Substitutions in a minibinder against Methanosarcina GrpB

The target is the glutamate-rich protein GrpB from Methanosarcina, possibly a single domain of it.

Target sequence: MSIGLKRNTVILESFSSEWGKYFELEKERILGAVGDKILTIEHVGSTSIKSSVAKPIIDICIGISNYSAGFEFVKGLEDLGYKYLGERGVEGRHYFLTDSDCVKVHIHMFDLKSDQYLNHILFRDYLNCHPEDLKKYNELKEQLIIEKVSREEYTRRKEPLINEILIKAKRCRKEADLI

The starting binder has 77 residues: QRLSEYQQEFVDLMAASIRAQLGPEYAERFRRLIERLQRRGRIRRALDFLYYAYARSEGRFDEAAIEALFARLEALQ

The two are predicted to dock like this:
């Protein structure tokens, strides 16, 4: 079982139930350091989706009361070994990643009421319930590995399908709310 | 370059912090630097630096720190 990403190489691994255990351990560390102002903390991204193929990176989504509150978390998360990267191209994000050789963790922190926060949750939940779209997503990721695309190109090439999935997820949420 | 509502919220937060600690003249210099960076399309790189500087200082600046920060902002123009 492998956790972590080799430098500058995109490596996909089959789903591992251990990813959820690593998330729970890291959640406890985060809550211990900065938990009194966190509103939500969620396992997101491909390692939270059963039957996904994924880079072995644990994505964590944290909901906070408003964007400016995020600056209060930076020192506590740095004490845990995270590096703060600001928005890093995603509007309204406070982005953190581990700078260690062990488990790679990425934190995406957003205002809880933001679309960006909700999109992480909807993406995960939709794919956990829609195996045909998960299959399409897995096949795209595997094709990109076969093509040996760069890390930047890998991320960019996934965007159209991610956006299609989000549209479907939002429609499903609206239909459920109408009951 | 237009600032998102989140980026504007940060600029206002930082300006208010500077004003409270160092007075209105420093806050006005900060806002003018931000406006120039917006006009020249350099504001996004400046914001990444500023987010980190604000977070590391916990929003506290003395005169020497703010002058060094302004010099870095001017170098980005």
């Amino acid at each position: 079982m492998s956790i972590g990403l080799k430098r500058n190489t995109v490596i996909l691994e089959s789903f591992s139930s251990e990813w959820g255990k690593y998330f729970e351990l890291e959640k406890e560390r985060i809550l211990g350091a900065v938990g009194d102002k966190i509103l939500t903390i969620e396992h997101v991204g491909s390692t939270s989706i059963k039957s996904s193929v994924a880079k072995p990176i644990i994505d964590i989504c944290i909901g906070i009361s408003n964007y400016s509150a995020g600056f209060e978390f930076v020192k506590g998360l740095e004490d845990l070994g995270y590096k703060y990267l600001g928005e890093r191209g995603v509007e309204g994000r406070h982005y953190f990643l581990t700078d260690s050789d062990c488990v790679k963790v990425h934190i995406h922190m957003f205002d809880l009421k933001s679309d960006q926060y909700l999109n992480h949750i909807l993406f995960r939940d939709y794919l956990n319930c829609h195996p045909e779209d998960l299959k399409k997503y897995n096949e795209l990721k595997e094709q990109l590995i076969i093509e040996k695309v760069s890390r930047e190109e890998y991320t960019r090439r996934k965007e159209p399908l991610i956006n299609e999935i989000l549209i479907k997820a939002k429609r499903c949420r609206k239909e459920a709310d109408l009951i | 370059q237009r600032l998102s509502e989140y980026q504007q919220e940060f600029v206002d937060l930082m300006a208010a912090s500077i004003r409270a600690q160092l007075g209105p003249e420093y806050a006005e210099r900060f806002r003018r630097l931000i406006e120039r960076l917006q006009r020249r399309g350099r504001i996004r790189r400046a914001l990444d630096f500023l987010y980190y500087a604000y977070a590391r200082s916990e929003g506290r600046f003395d005169e020497a720190a703010i002058e060094a920060l302004f010099a870095r902002l001017e170098a980005l123009q």

The target's site combines helical residues (Tyr67, Ser68, Phe71, Val74, Lys75, Glu78), a strand (Tyr84, Leu85, Gly86) and loop residues (Glu87, Arg88, Glu91, Gly92). The binder meets it mainly with its first and third helices. All structures and outcomes here are computed, not measured. Every substitution is made in the binder, on the best design so far, called the current lead.

How does a design changing glutamine 7 to glycine, phenylalanine 10 to leucine and aspartate 48 to glutamate stack up against the starting binder?

Result: Far behind it in predicted binding, with no reliable pose. In the first helix, Gln7 originally hydrogen-bonds to target Glu87 and Phe10 rests against target Phe71, while Asp48 has no steady partner. Glycine removes a hydrogen-bonding side chain and may loosen the helix, but the three effects cannot be separated.

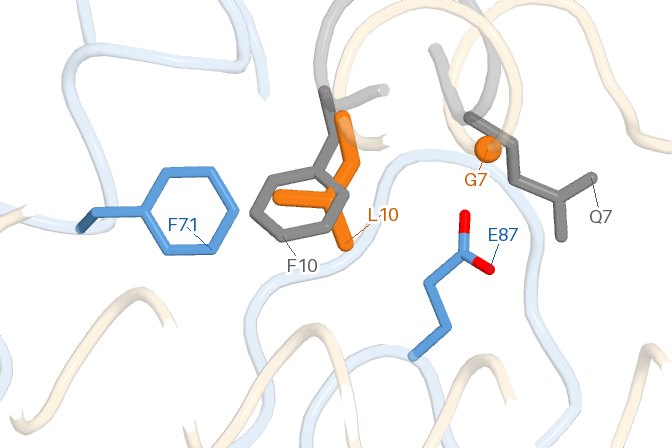
Glutamine 7 to glycine and phenylalanine 10 to leucine near target Phe71 and Glu87, with old side chains gray, new ones orange and target residues blue. Only one of the repeated predictions is pictured each time, with dashes for its possible hydrogen bonds; the text follows the consensus of the predictions, so the two can differ.

If we change tyrosine 51 to tryptophan, does the binder hold on any differently?

Result: Yes, it is predicted to lose much of its hold. Tyr51, in the third helix, lies against target Tyr67, Phe71 and Glu87. The variant cannot be placed confidently, so perhaps the larger ring does not fit with the binder's present neighboring side chains.

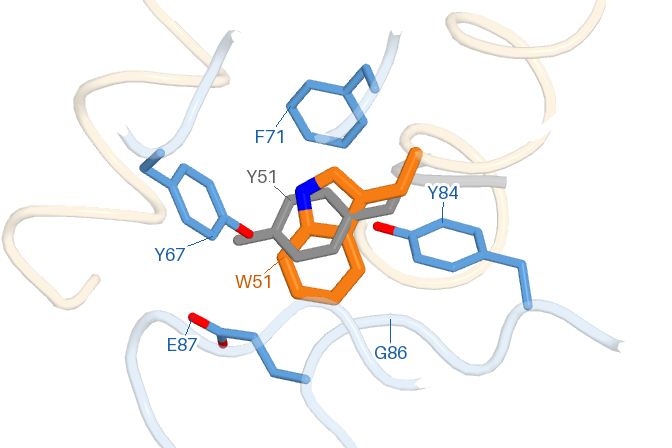
Tyrosine 51 to tryptophan, with target Tyr67, Phe71, Tyr84, Gly86 and Glu87.

If glutamate 58 were changed to asparagine, would binding suffer?

Result: Yes, modelled binding suffers, and the pose becomes uncertain. Glu58, in a loop, touches target Lys75 and forms a salt bridge with it. Shorter, neutral asparagine may give up both reach and charge attraction.

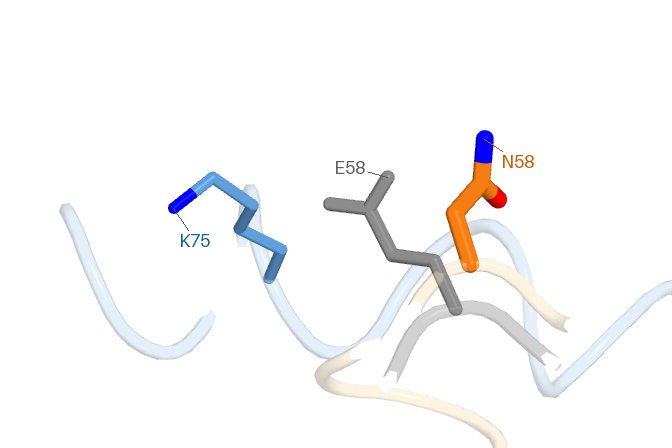
Glutamate 58 to asparagine beside target Lys75.

How would you describe the impact of tyrosine 52 to valine?

Result: Strongly positive, by prediction, and this design becomes the current lead. Tyr52, in the third helix, only grazes target Glu78 and Tyr84, whereas valine sits against Tyr84. Binder Asp48 gains hydrogen bonds to the backbone of target Glu87 and Arg88, and binder Gln7 packs against Glu87, though binder Glu9 loses its bond to the target's Ser68 backbone. Removing the bulky ring probably lets the helix settle against the strand.

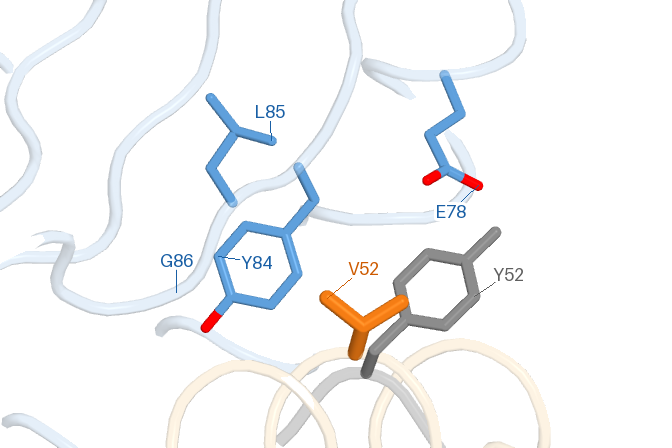
Tyrosine 52 to valine, with target Glu78, Tyr84, Leu85 and Gly86.

What does serine 57 to isoleucine do to recognition of the target?

Result: Predicted recognition suffers. Neither residue makes steady target contact from this third-helix position. The hydrogen bond that binder Tyr51 makes to target Tyr67 in the current lead disappears, but local contacts do not explain the decline.

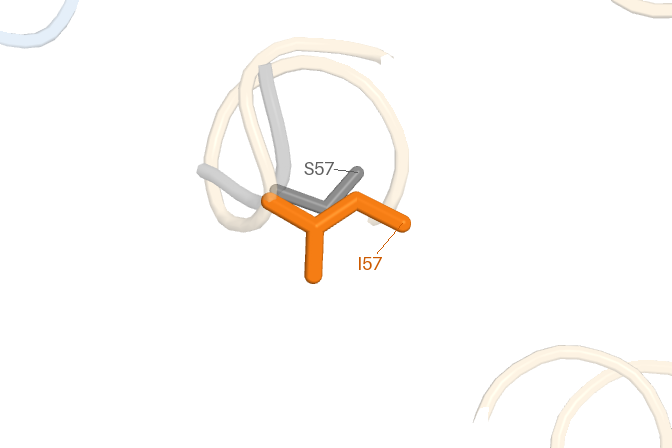
Serine 57 to isoleucine, with no target residue near enough to draw.

Should tyrosine 6 to histidine be a priority when choosing binders to make?

Result: No particular reason; expected binding is about unchanged, and the current lead stays. Tyr6, in the first helix, touches target Tyr67, Glu91 and Gly92. Histidine keeps the first two and hydrogen-bonds to target Glu87. Binder Ser4 gains a bond to target Glu91, but binder Glu9 and Tyr51 lose theirs, and binder Asp48 comes near the like-charged Glu87. Gains and losses seem to cancel.

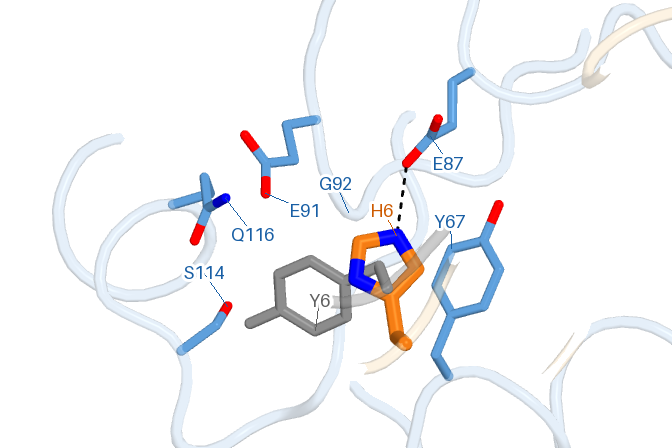
Tyrosine 6 to histidine, with target Tyr67, Glu87, Glu91 and Gly92.

How does alanine 55 to methionine compare with the current lead?

Result: Far behind it in computed binding. Ala55 tucks against target Val74 and Tyr84 from the third helix. Methionine yields no dependable pose, suggesting that this hydrophobic spot has little room beyond a methyl group.

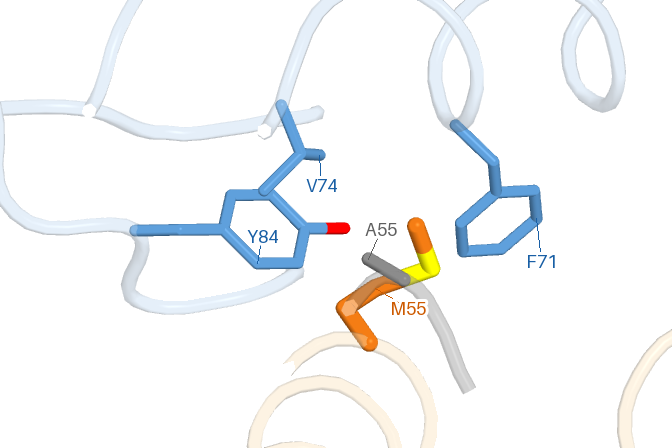
Alanine 55 to methionine, with target Phe71, Val74 and Tyr84.

If we change phenylalanine 10 to tyrosine, does the binder's grip change?

Result: Yes, its predicted grip weakens greatly, and no convincing complex emerges. Phe10 lies against target Phe71. The added hydroxyl may crowd this contact or be buried without a partner.

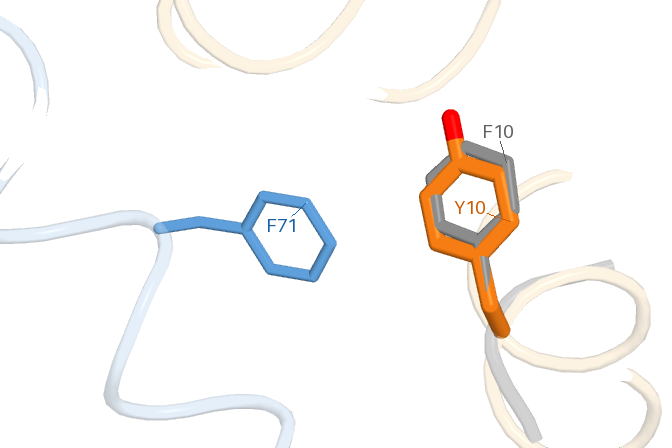
Phenylalanine 10 to tyrosine beside target Phe71.

Would binding suffer with leucine 13 to methionine, aspartate 48 to glutamate and tyrosine 51 to isoleucine?

Result: No, it is expected to hold roughly steady, and the substitutions are not kept. Met13, like leucine, touches target Phe71 from the first helix. Glu48 loses aspartate's backbone bonds to target Glu87 and Arg88. Ile51 retains target Phe71, Tyr84 and Glu87 but loses Tyr67 and Gly86. Binder Ala55 now reaches Phe71, so hydrophobic packing may offset the lost bonds.

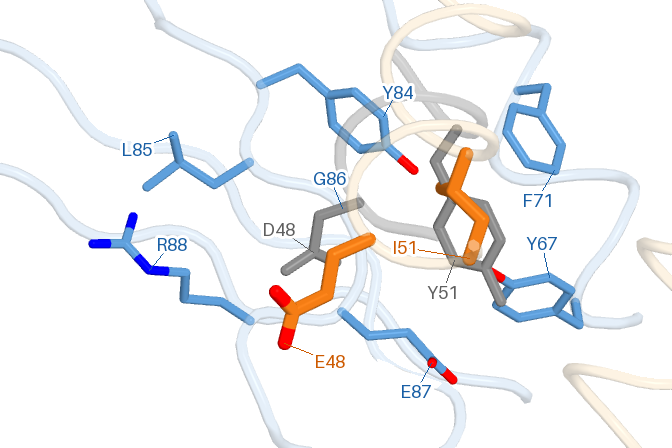
Tyrosine 51 to isoleucine and aspartate 48 to glutamate, with target Tyr67, Phe71, Tyr84, Glu87 and Arg88.

What is the impact of tyrosine 6 to alanine?

Result: Negative, according to the prediction. Alanine still touches target Tyr67 but no longer reaches Glu91 or Gly92, and binder Glu9 and Tyr51 lose hydrogen bonds. The tolerated histidine loses those bonds too, so the likelier cause is the missing ring's reach to the target loop.

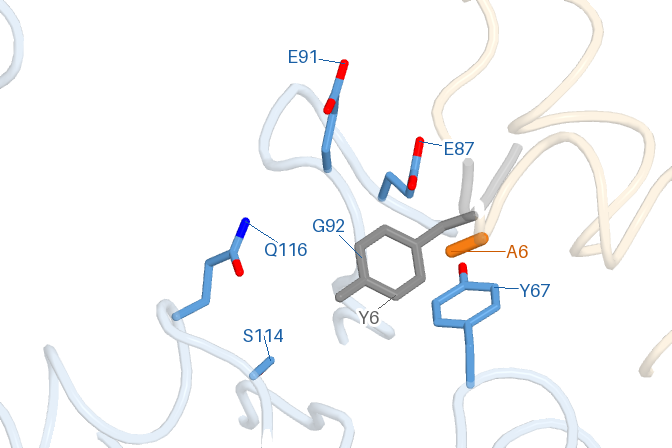
Tyrosine 6 to alanine, with target Tyr67, Glu87, Glu91 and Gly92.

How does tyrosine 54 to lysine affect recognition?

Result: Modelled recognition suffers. Both side chains touch target Phe71 from the third helix, but a flexible, charged chain probably covers that ring less well than another ring does. Binder Tyr6 gains bonds to target Glu87 and Gly92, while binder Ser4, Gln7 and Glu9 each lose a contact.

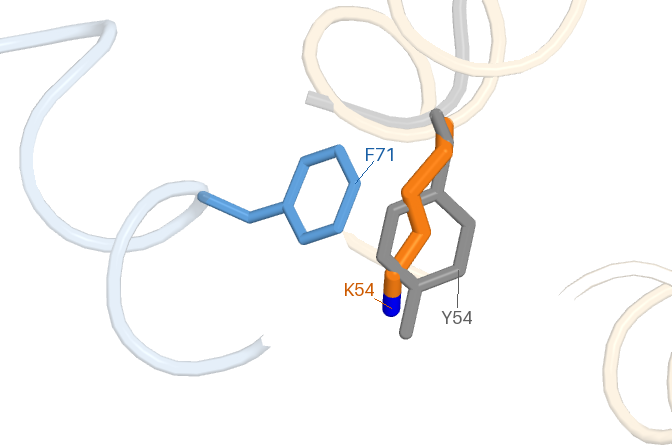
Tyrosine 54 to lysine beside target Phe71.

Should a design with glutamate 9 to methionine, phenylalanine 10 to leucine and tyrosine 54 to valine be prioritized?

Result: No; predicted binding falls sharply, leaving no trustworthy pose. The substitutions remove the hydrogen bond from binder Glu9 to target Ser68 and replace two rings that meet target Phe71. No one of them can be singled out.

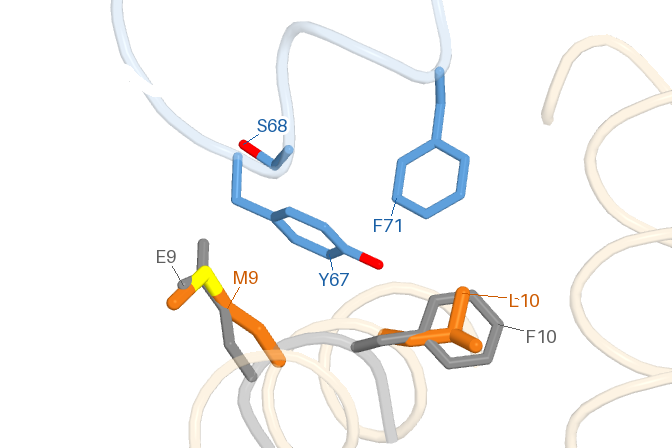
Glutamate 9 to methionine and phenylalanine 10 to leucine, with target Tyr67, Ser68 and Phe71.

Where does tyrosine 51 to valine stand against the current lead?

Result: Behind it in predicted binding. Valine keeps target Phe71 and Tyr84 but gives up Tyr67, Gly86 and Glu87. Binder Gln7 and Asp48 also lose their bonds to Glu87, despite new contacts from binder Glu9 and Ala55. Valine seems too short to span the site; the longer isoleucine, in its combination, still reaches Glu87.

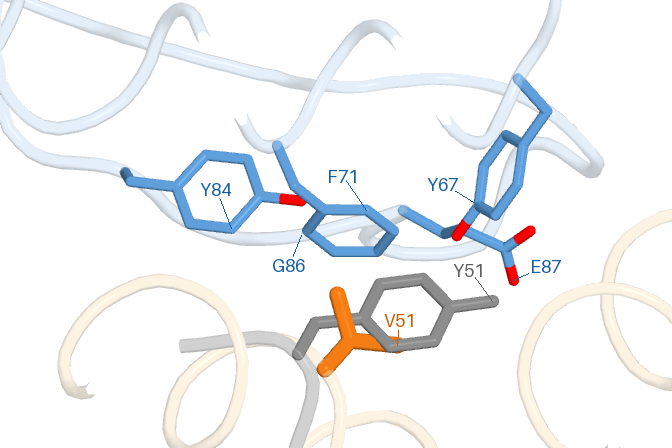
Tyrosine 51 to valine, with target Tyr67, Phe71, Tyr84, Gly86 and Glu87.

If we change phenylalanine 10 to alanine, does the binder hold on differently?

Result: Yes, it is predicted to hold on better, and this becomes the current lead. Alanine keeps target Phe71 and adds Tyr67. Binder Met14 now reaches Phe71 and binder Glu9 draws against target Ser68, though binder Tyr51 loses its bond to Tyr67. A small residue probably lets the first helix approach more closely, which fits the poor showing of tyrosine and of both designs with leucine here.

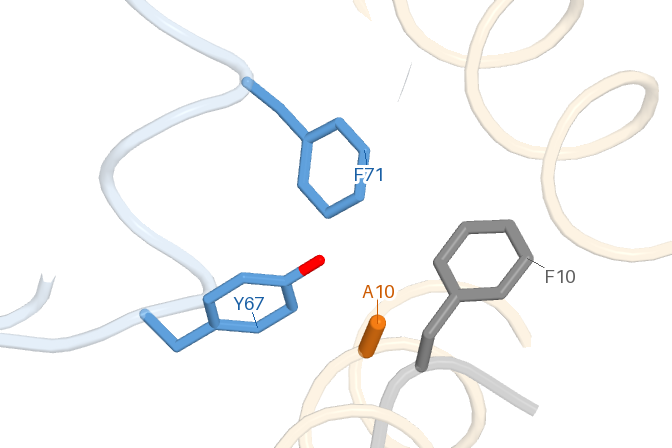
Phenylalanine 10 to alanine, with target Tyr67 and Phe71.

Would tyrosine 51 to arginine, arginine 56 to histidine and glutamate 58 to aspartate together harm binding?

Result: Yes, computed binding suffers badly. Arg51 bonds to target Tyr67 and pairs with Glu87. His56, in the third helix, replaces a salt bridge to target Glu78 with a hydrogen bond. Asp58 forms a salt bridge to target Lys75, which Glu58 in the current lead only touches. Binder Gln7 loses Glu87, however. Placing a charge amid aromatic rings may be costly, though no substitution is isolated.

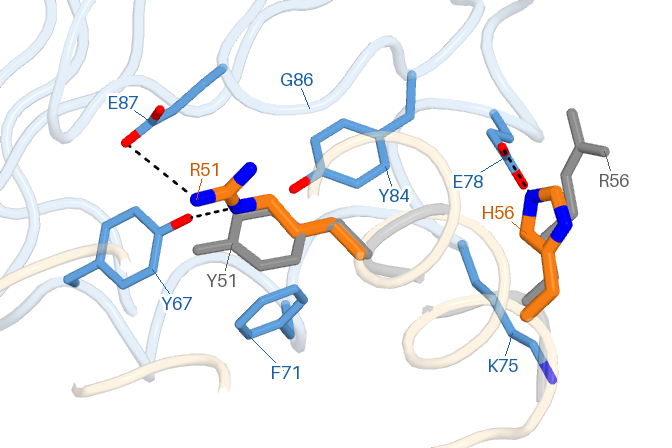
Tyrosine 51 to arginine and arginine 56 to histidine, with target Tyr67, Phe71, Glu78, Tyr84 and Glu87.

How would you describe the joint impact of serine 4 to lysine, tyrosine 51 to tryptophan and arginine 56 to histidine?

Result: Positive, by prediction, and all three enter the current lead. Lys4, in the opening loop, adds a salt bridge to serine's contact with target Glu91. Trp51 covers target Tyr67, Phe71, Tyr84 and Gly86 and hydrogen-bonds to Tyr67 and Glu87. His56 trades the salt bridge with target Glu78 for packing and a hydrogen bond. Binder Tyr6 gains bonds to target Glu87 and Gly92, while binder Glu9 loses its bonds to target Ser68.

The credit belongs to the combination. Tryptophan alone fares badly in the starting binder, so the smaller Val52 and Ala10 may have made room for it.

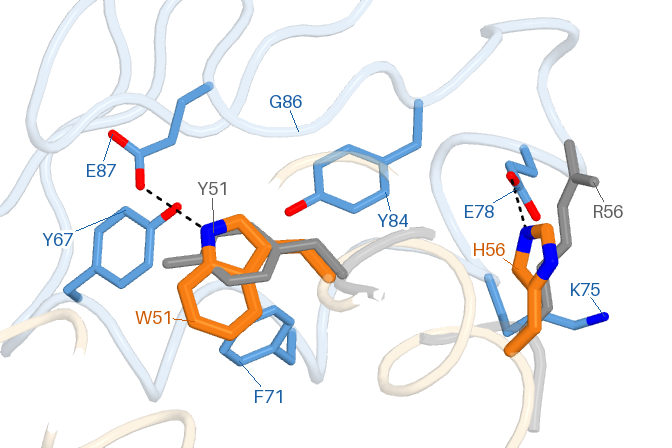
Tyrosine 51 to tryptophan and arginine 56 to histidine, with target Tyr67, Phe71, Glu78, Tyr84 and Glu87.

What happens to recognition with leucine 13 to phenylalanine, valine 52 to isoleucine and glutamate 58 to proline?

Result: Predicted recognition suffers. Phe13 rests on target Ser68, which leucine only brushes, and Ile52 adds target Leu85 to Tyr84. Pro58, however, nearly loses target Lys75, and binder Asp48 stops packing against target Arg88. These losses may outweigh the gains, but the cause is unresolved.

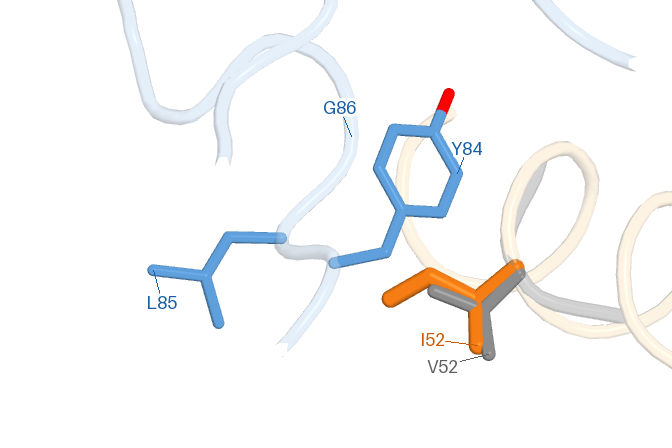
Valine 52 to isoleucine, with target Tyr84, Leu85 and Gly86.

Should glutamate 9 to isoleucine be prioritized?

Result: No; expected binding falls steeply, and the pose is unreliable. In the current lead, Glu9 makes only glancing contact with target Ser68, so contacts do not explain the drop. A branched hydrophobic residue may be ill suited to this polar edge.

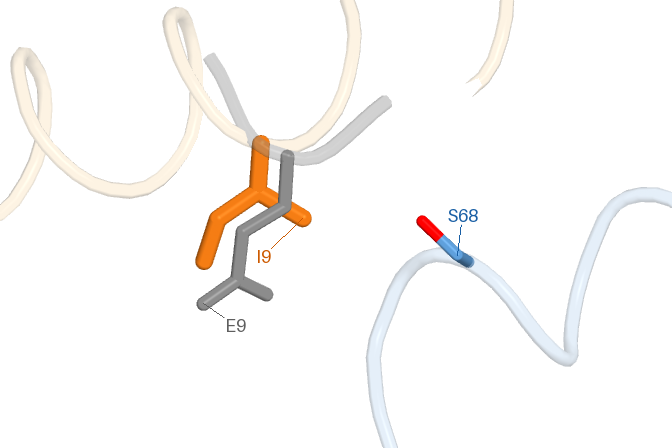
Glutamate 9 to isoleucine, laid onto the earlier design's pose, beside target Ser68.

The best design overall carries serine 4 to lysine, phenylalanine 10 to alanine, tyrosine 51 to tryptophan, tyrosine 52 to valine and arginine 56 to histidine. Its interface is modelled confidently, and its predicted binding is far better than the starting binder's.

Final sequence: QRLKEYQQEAVDLMAASIRAQLGPEYAERFRRLIERLQRRGRIRRALDFLWVAYAHSEGRFDEAAIEALFARLEALQ

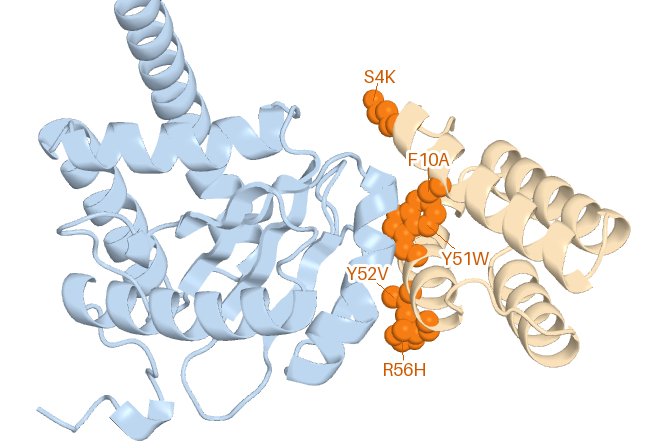
The final complex, with the target pale blue, the binder pale orange and side chains that differ from the start as orange spheres.

For this target, the predictions favor large rings at some binder positions and compact side chains beside them. Position 51 is best served by an aromatic residue spanning target Tyr67, Phe71 and Tyr84, with tryptophan succeeding only alongside other substitutions. Rings also suit position 54, against target Phe71, and position 6, against the target loop. Alanine at 10 and 55 and valine at 52 appear to permit a close fit.

Around that center, the favored binder has polar partners: Lys4 for target Glu91, Gln7 for Glu87, Asp48 for the backbone of Glu87 and Arg88, His56 for Glu78 and Glu58 for Lys75, though most are not tested singly. The predictions argue against bulk at 10 and 55, tyrosine at 52, alanine at 6, valine at 51, lysine at 54, asparagine at 58 and isoleucine at 9 or 57. Extra salt bridges alone do not ensure better predicted binding.